The target was an ORF6N domain-containing protein from Enterobacterales.

Target sequence: MPVLEWLGVRVVTTETLARGYGTETIRIRQNHHENKVRFVEGKHFFKVIGDELKNLRVALNYSQNPVSPKARSLILWTERGAARHAKMLETDQ

Starting binder sequence: NFISEDEFKRRVLESFRRWKSGRSPAEEELRRVARLMREHGMTLEDLSNIADEVEEDGFGRFVRLFLAYLEREARRNGLPLNSQ

Predicted starting complex, target first:
């Protein structure tokens, strides 16, 4: 799994997270959206927009972490955010 | 003809808002979104990108209902008939 750092914190994209958990990106995004109060920016994720996103997209393409070219924002998940998604997806059974 | 991503987003949000406002039942709007995707060649990744951009409350629940709808449709169509 490619290692990416953001503000000194290890992070992964939604694509990488979905792939690692054997699910689809839409499931990760739906889970975040429905449970917003459980995911704290700076702790569970970072939201990247504007010029930072433009620069990050170039770096991600070099590292084989494809991101939709149409996205106007990108969520980067920390280990805490990833673990929270995994727990929630597990209990959805 | 295929539609643009922005037009797809607009139509999905229209469907969501009809459901959220109580003007239309969930099943009708879920079917409408599925038809929209089929007719215009839109994928779940296209819908996933919308989910990442929309902040309106309730959209996550709408998407969850839609994924459940698709799972029911896929199960109905994916069962092997030659298991006899």
């Amino acid at each position: 799994m490619p290692v990416l750092e953001w503000l000194g914190v290890r992070v992964v994209t939604t694509e990488t997270l979905a792939r690692g958990y054997g699910t689809e990106t839409i499931r990760i995004r739906q889970n975040h959206h429905e449970n917003k109060v459980r995911f704290v920016e700076g702790k569970h994720f970072f939201k990247v927009i504007g010029d930072e996103l433009k620069n990050l997209r170039v770096a991600l393409n070099y590292s084989q972490n494809p991101v939709s070219p149409k996205a106007r924002s990108l969520i980067l998940w920390t280990e805490r955010g990833a673990a929270r998604h995994a727990k929630m997806l597990e209990t959805d059974q | 003809n295929f539609i643009s991503e922005d037009e797809f987003k607009r139509r999905v949000l229209e469907s969501f808002r009809r459901w959220k406002s109580g003007r239309s039942p969930a099943e009708e709007e879920l079917r409408r979104v599925a038809r929209l995707m089929r007719e215009h060649g839109m994928t779940l990744e296209d819908l996933s990108n919308i989910a990442d951009e929309v902040e309106e409350d309730g959209f996550g629940r709408f998407v969850r209902l839609f994924l459940a709808y698709l799972e029911r449709e896929a199960r109905r169509n994916g069962l092997p008939l030659n298991s006899q």

All structures and binding effects here were predicted from modelled interfaces, and none was measured.

The first candidate put S48E and R64K into the starting binder, which served as the template. Binder Ser48 had hydrogen-bonded to the target's Thr25, Arg29 and Ile26 backbone, while binder Arg64 lay against target Gln30 and formed a salt bridge with Glu34. The pair likely made the binder looser than the template. No reliable pose emerged, and the loss could not be assigned to either substitution.

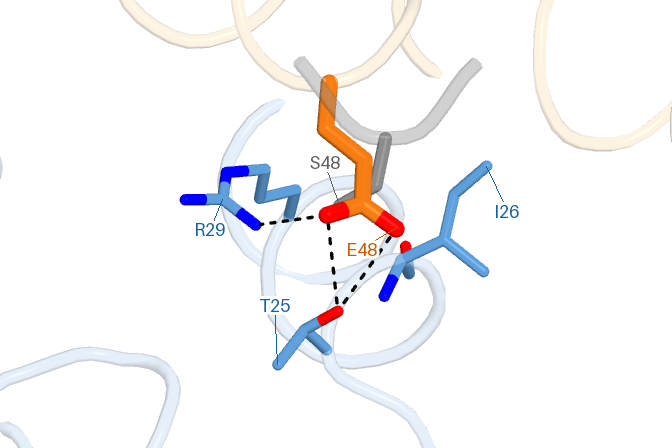
S48E beside target Thr25, Ile26 and Arg29, with the old side chain in gray, the new one in orange and target residues in blue. The close-ups each come from a single predicted structure, whose polar contacts are dashed; a bond that most other predictions lack is treated as absent in the text.

S48Y changed only that serine, which sat in the binder's third helix, packed against target Ile26. Versus the template, this variant was probably a much weaker binder. Its placement was uncertain, but an aromatic ring may simply have been too large for a site that held serine so close to the target backbone.

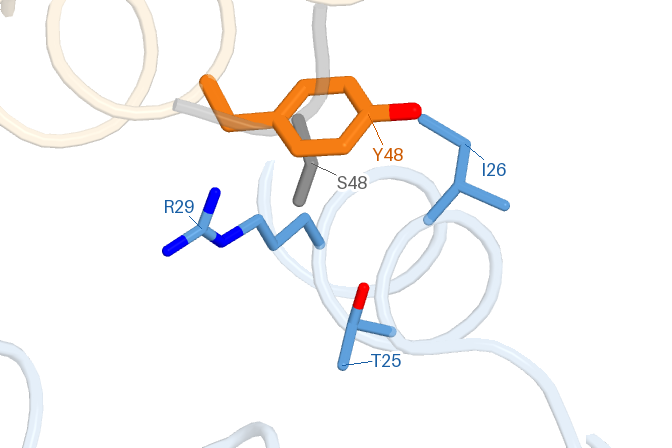
S48Y with target Thr25, Ile26 and Arg29.

R61K and R64Y came together in the binder's fourth helix, where Arg61 had grazed target Glu34 and Arg64 had paired with it. The predicted result against the template was worse binding. The complex could not be modelled with confidence. Tyrosine cannot form a salt bridge, which may have mattered, though its effect was not separated from the lysine's.

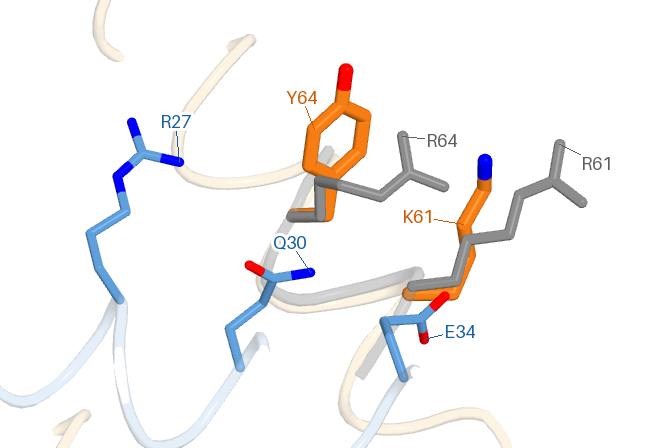
R64Y and R61K near target Arg27, Gln30 and Glu34.

L44Y and L47F replaced two leucines in the binder's third helix. Leu44 had brushed target Glu24 and Ile26, and Leu47 had packed on Ile26. The computed consequence for complex formation was a loss relative to the template. There was no dependable pose to inspect, though one or both rings may have crowded target Ile26.

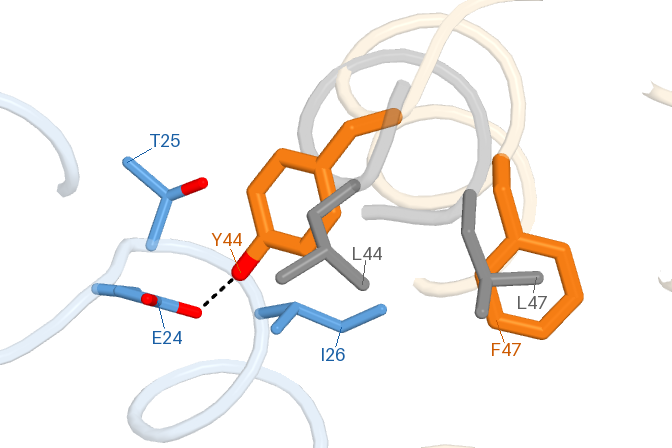
L44Y and L47F around target Glu24, Thr25 and Ile26.

The next candidate combined E5Q and A51Y. Glu5, in the binder's first helix, had formed a salt bridge with target Lys70, while Ala51, in the third, only just reached target Arg29 and His33. Carrying both, the binder was expected to attach less firmly than the template. The pose was unresolved, leaving the lost charge and the added bulk both as possible causes.

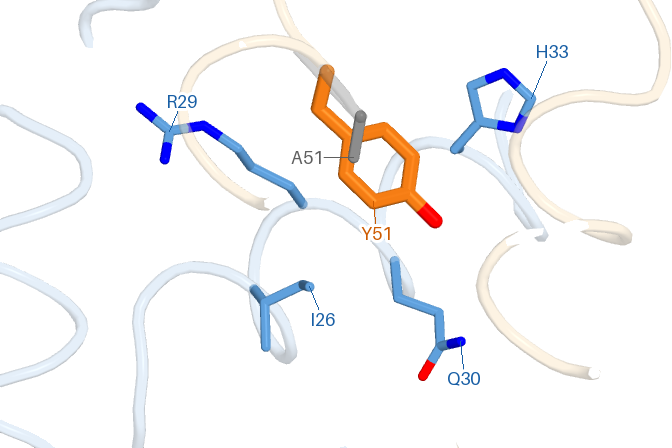
A51Y facing target Ile26, Arg29, Gln30 and His33.

F59A removed a ring from the binder's fourth helix that had made only glancing contact with target His33. It likely made the binder far looser than the template. No trustworthy pose was found, and so faint a contact did not explain so large a loss. The phenylalanine may have been supporting the binder's own fold.

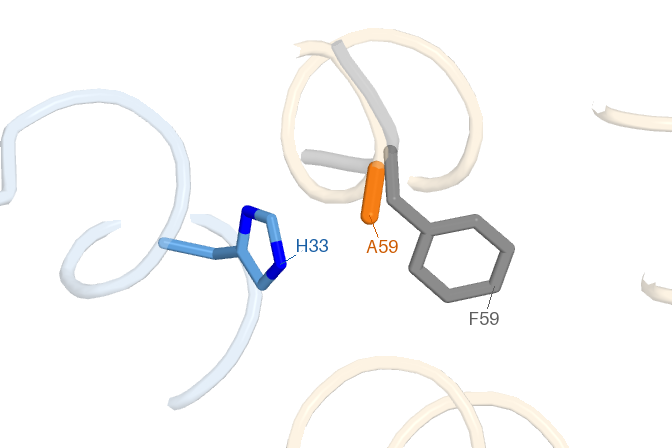
F59A near target His33, with the variant laid onto the earlier design's pose.

V54E altered the binder loop between the third and fourth helices, where Val54 had a backbone hydrogen bond with target His33. Versus the template, the variant was probably the weaker binder. It had no well-defined pose. Glutamate has the same backbone groups as valine, so any harm presumably came indirectly, perhaps through the shape of the loop.

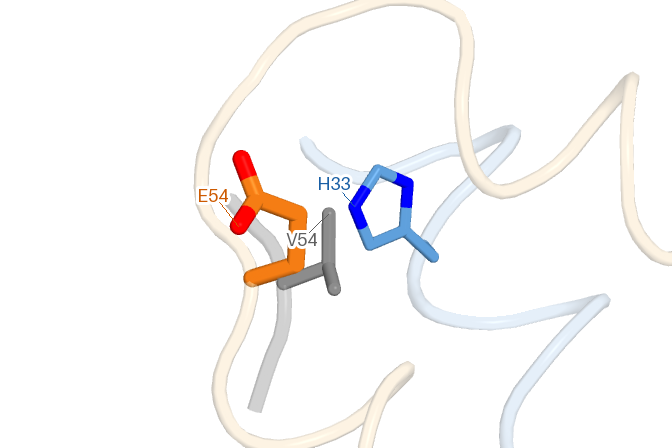
V54E next to target His33.

S48D returned to the binder serine that bonded to target Thr25, Ile26 and Arg29. Predicted binding came out far worse than the template's. The model gave no convincing placement, despite the prospect of pairing an acid with target Arg29. Glutamate, tyrosine and aspartate are all larger than serine, so limited room was a plausible common explanation.

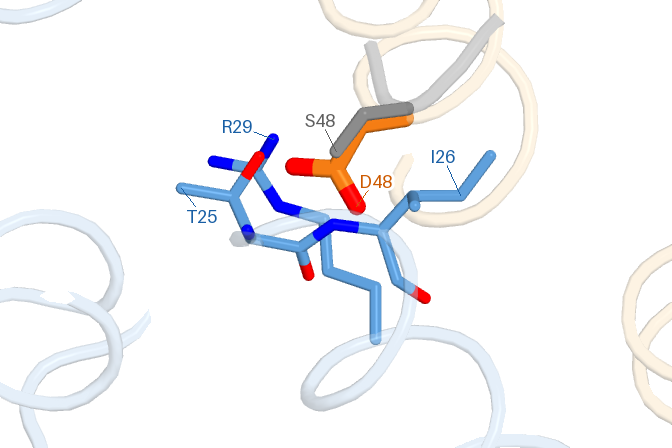
S48D by target Thr25, Ile26 and Arg29, with the variant laid onto the earlier design's pose.

V54Q put a neutral amide at the binder loop position whose backbone met target His33. Its predicted effect on complex formation was a large loss against the template. Again the pose was uncertain. Since glutamine is uncharged, negative charge alone seemed unlikely to explain the trouble at this position.

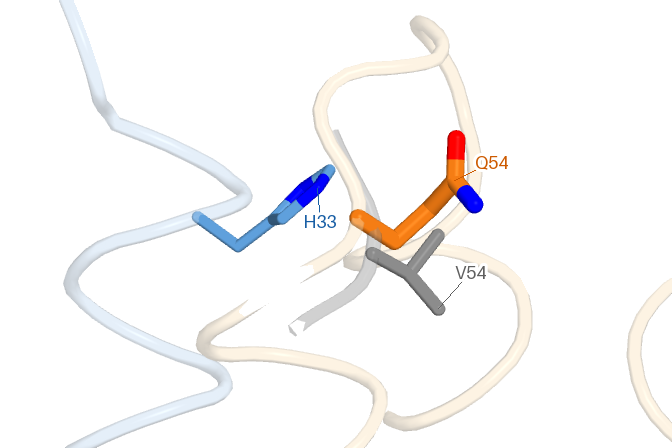
V54Q next to target His33.

V54M placed a flexible, nonpolar side chain at the same loop position beside target His33. With it, the binder was expected to hold less firmly than the template. No reliable complex was obtained. Hydrophobicity was apparently not enough, and the loop may have depended on valine's branching close to the backbone, which all three replacements lacked.

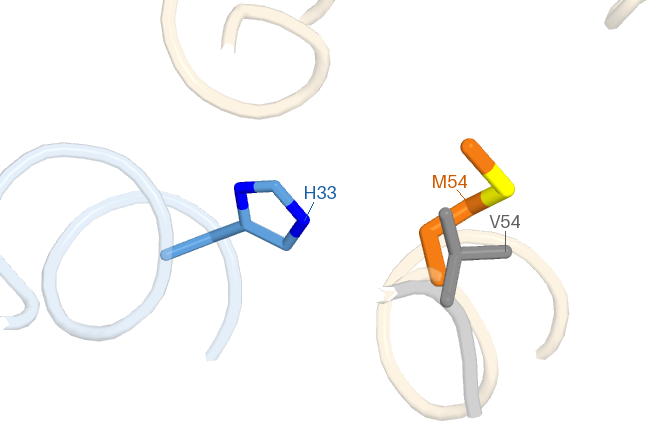
V54M next to target His33.

A51L enlarged the binder alanine that had scarcely reached target Arg29 and His33. This likely made the binder much tighter than the template. Leu51 packed against target Arg29, Gln30 and His33, and the backbone of binder Gly60 gained a hydrogen bond to Gln30, although binder Asp46 lost its salt bridge to target Lys70. Leucine probably filled an empty space along the target helix, where the larger, stiffer tyrosine may not have fitted. The A51L variant became the template.

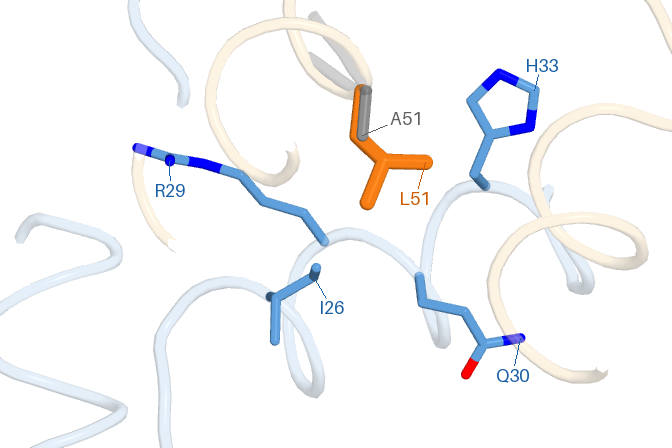
A51L facing target Ile26, Arg29, Gln30 and His33.

L67V shortened a side chain in the binder's fourth helix that had rested on target Ile26 and Arg27. Versus the new template, the variant was probably the weaker binder. Val67 only skimmed target Ile26 and Gln30. Binder Leu47 also came off Ile26, and binder Ser48 lost its bonds to target Thr25 and Ile26. Polar contacts gained by binder Asp46 and Asp52 apparently did not make up for the thinner packing around target Ile26.

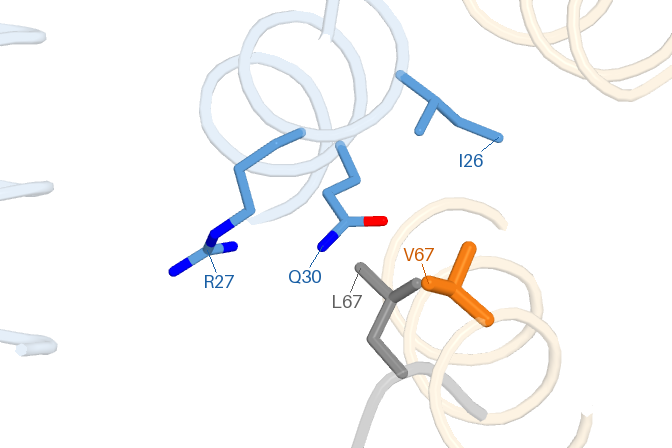
L67V with target Ile26, Arg27 and Gln30.

D52W replaced an aspartate in the binder's third helix that had lain against target Arg29 and formed a salt bridge with it. The computed outcome was far worse binding than the template's. Trp52 lay instead on target Lys47, Ser73, Leu74 and Ile75, hydrogen-bonding to Ser73, and binder Ser48 again let go of target Thr25 and Ile26. The broader contact seemed a poor exchange for a charge partner to target Arg29.

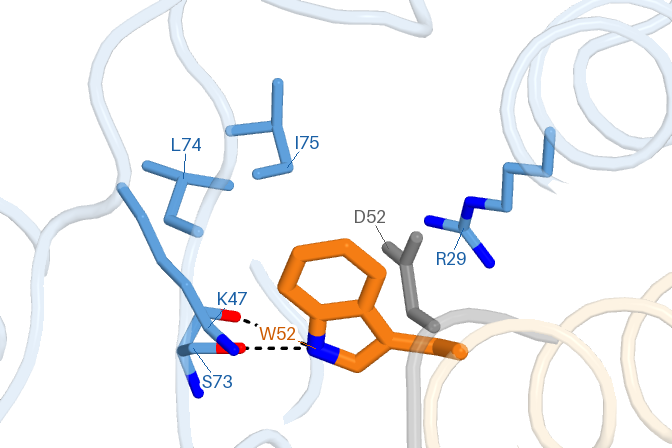
D52W among target Arg29, Lys47, Ser73, Leu74 and Ile75.

L47W changed one of the binder leucines covering target Ile26. The predicted consequence for the complex was a loss relative to the template. Trp47 still packed on Ile26, and binder Arg61 gained a salt bridge to target Glu34, so the contacts did not explain the result. Together with the earlier candidate containing L47F, it suggested that this position suited leucine better than a ring.

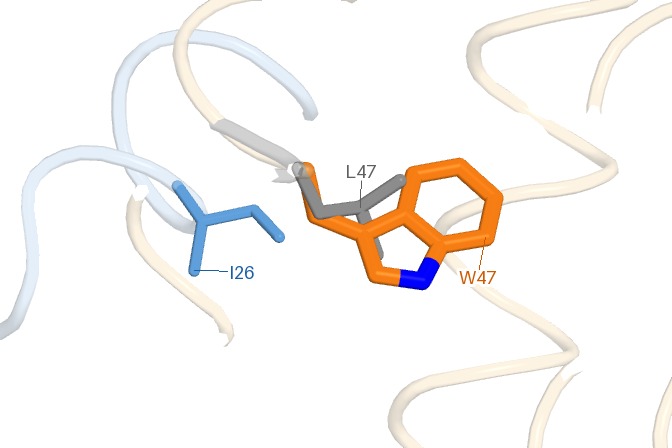
L47W against target Ile26.

E55T and R61V each removed a charge from the binder. Glu55, in the loop, had a salt bridge with target Lys47 and a backbone hydrogen bond with Lys36, while Arg61 lightly touched target Glu34. Carrying both, the binder was expected to attach far less firmly than the template. Thr55 kept the backbone bond but lost the salt bridge, and Val61 packed on Glu34. Contacts also shifted along the binder's third helix. Poorer charge matching was a likely cause, though neither substitution was tested alone.

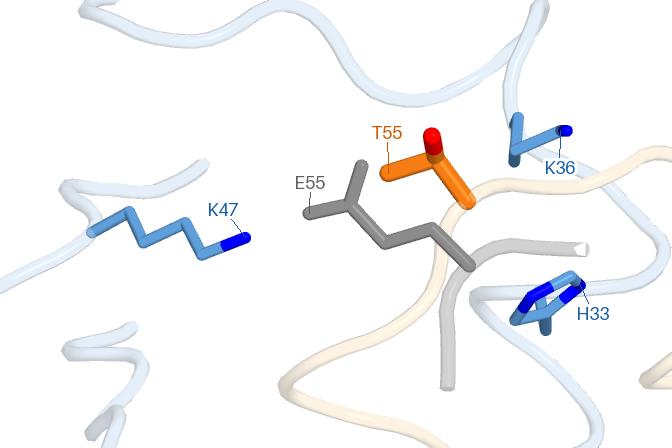
E55T near target His33, Lys36 and Lys47.

E5F changed the glutamate in the binder's first helix, which in this template barely reached target Lys70. It likely made the binder looser than the template. Phe5 settled on target Arg72, and binder Leu44, Asp46 and Asp52 picked up contacts, none of which explained a loss. An acid may have suited the neighbourhood of target Lys70 and Arg72 better than a neutral residue, which would also fit the candidate containing E5Q.

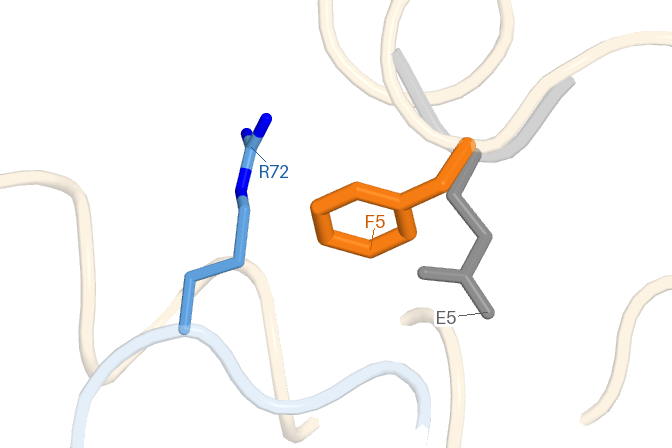
E5F with target Arg72, with the old binder laid onto the new pose.

N49L and V54I were introduced together. Binder Asn49, in the third helix, had hydrogen-bonded to target Arg29, and binder Val54 had its backbone bond with target His33. Versus the template, this variant was probably the stronger binder. Leu49 packed on target Lys70 and Ala71, while Ile54 kept the bond to His33. Binder Leu44, Asp46 and Asp52 gained contacts with target Ile26, Lys70 and Lys47, respectively. Binder Ser48 lost its bonds to target Thr25 and Ile26, which were therefore apparently dispensable. Leucine may have added useful nonpolar contact while isoleucine preserved valine's branching, but the credit could not be divided. Both substitutions joined A51L in the template.

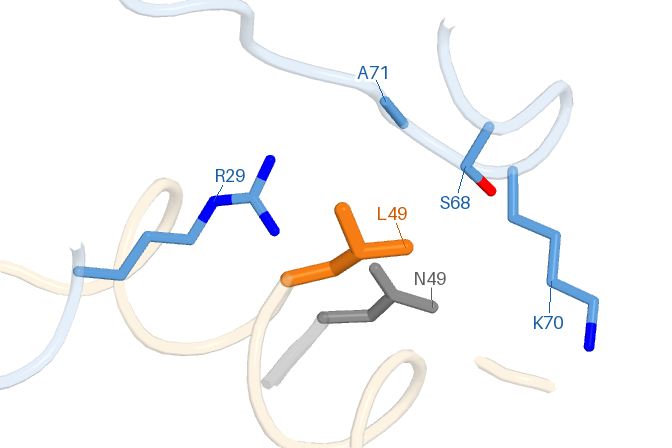
N49L among target Arg29, Ser68, Lys70 and Ala71.

The next candidate carried E53D and R64Q. Binder Glu53, at the end of the third helix, had packed on target Arg72, and binder Arg64 had lain across target Gln30 and paired with Glu34. Against the updated template, predicted binding was far worse. Asp53 hydrogen-bonded to target Ser73 instead, and Gln64 retained only the Gln30 contact. Binder Gly60 lost its backbone bond to Gln30, while binder Arg61 gained one to Glu34. The missing salt bridge may have contributed, but Arg64 was never replaced on its own.

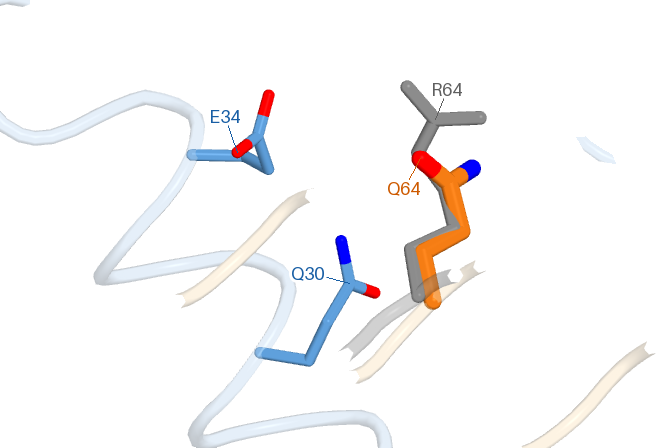
R64Q with target Gln30 and Glu34.

L44I swapped a binder leucine, by then packed on target Ile26, for its isomer. It made no clear difference to predicted complex formation compared with the template. Ile44 packed on the same residue, suggesting that either aliphatic shape would serve. The template kept its leucine.

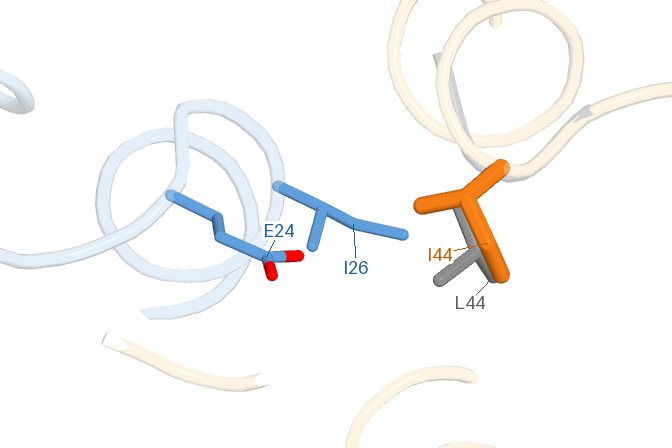
L44I beside target Glu24 and Ile26.

The best design overall was the starting binder with N49L, A51L and V54I. It had a confidently modelled interface and was predicted to bind far better than the start.

Final binder sequence: NFISEDEFKRRVLESFRRWKSGRSPAEEELRRVARLMREHGMTLEDLSLILDEIEEDGFGRFVRLFLAYLEREARRNGLPLNSQ

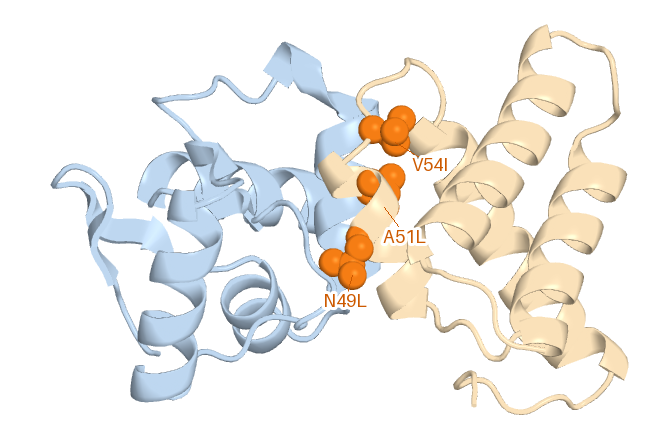
The whole final complex, with the target in pale blue, the binder in pale orange and the side chains that differ from the start as orange spheres.

The predictions favored a binder that covered the target helix from Ile26 to Glu34 with medium-sized aliphatic side chains. Leucine at binder position 51, against target Arg29, Gln30 and His33, was the one gain traced to a single substitution. Binder Leu44, Leu47, Val63 and Leu67 surrounded target Ile26, with isoleucine equally acceptable at 44. Leucine at binder position 49, reaching target Lys70 and Ala71, was favored in combination with isoleucine at 54. The models also preferred a small serine at binder position 48, a beta-branched residue at 54 and phenylalanine at 59.

Around that core, the predictions favored matched charges: binder Asp52 for target Arg29, binder Glu55 for target Lys47, binder Glu5 and Asp46 for target Lys70, and binder Arg61 and Arg64 for target Glu34. The evidence was most direct for Asp52, since the others were changed only in pairs, not changed at all or, for Glu5, barely in contact when replaced alone. The predictions disfavored aromatic rings at binder positions 5, 47, 48 and 52, an acid at 48, long unbranched side chains at 54, and smaller ones at 59 and 67.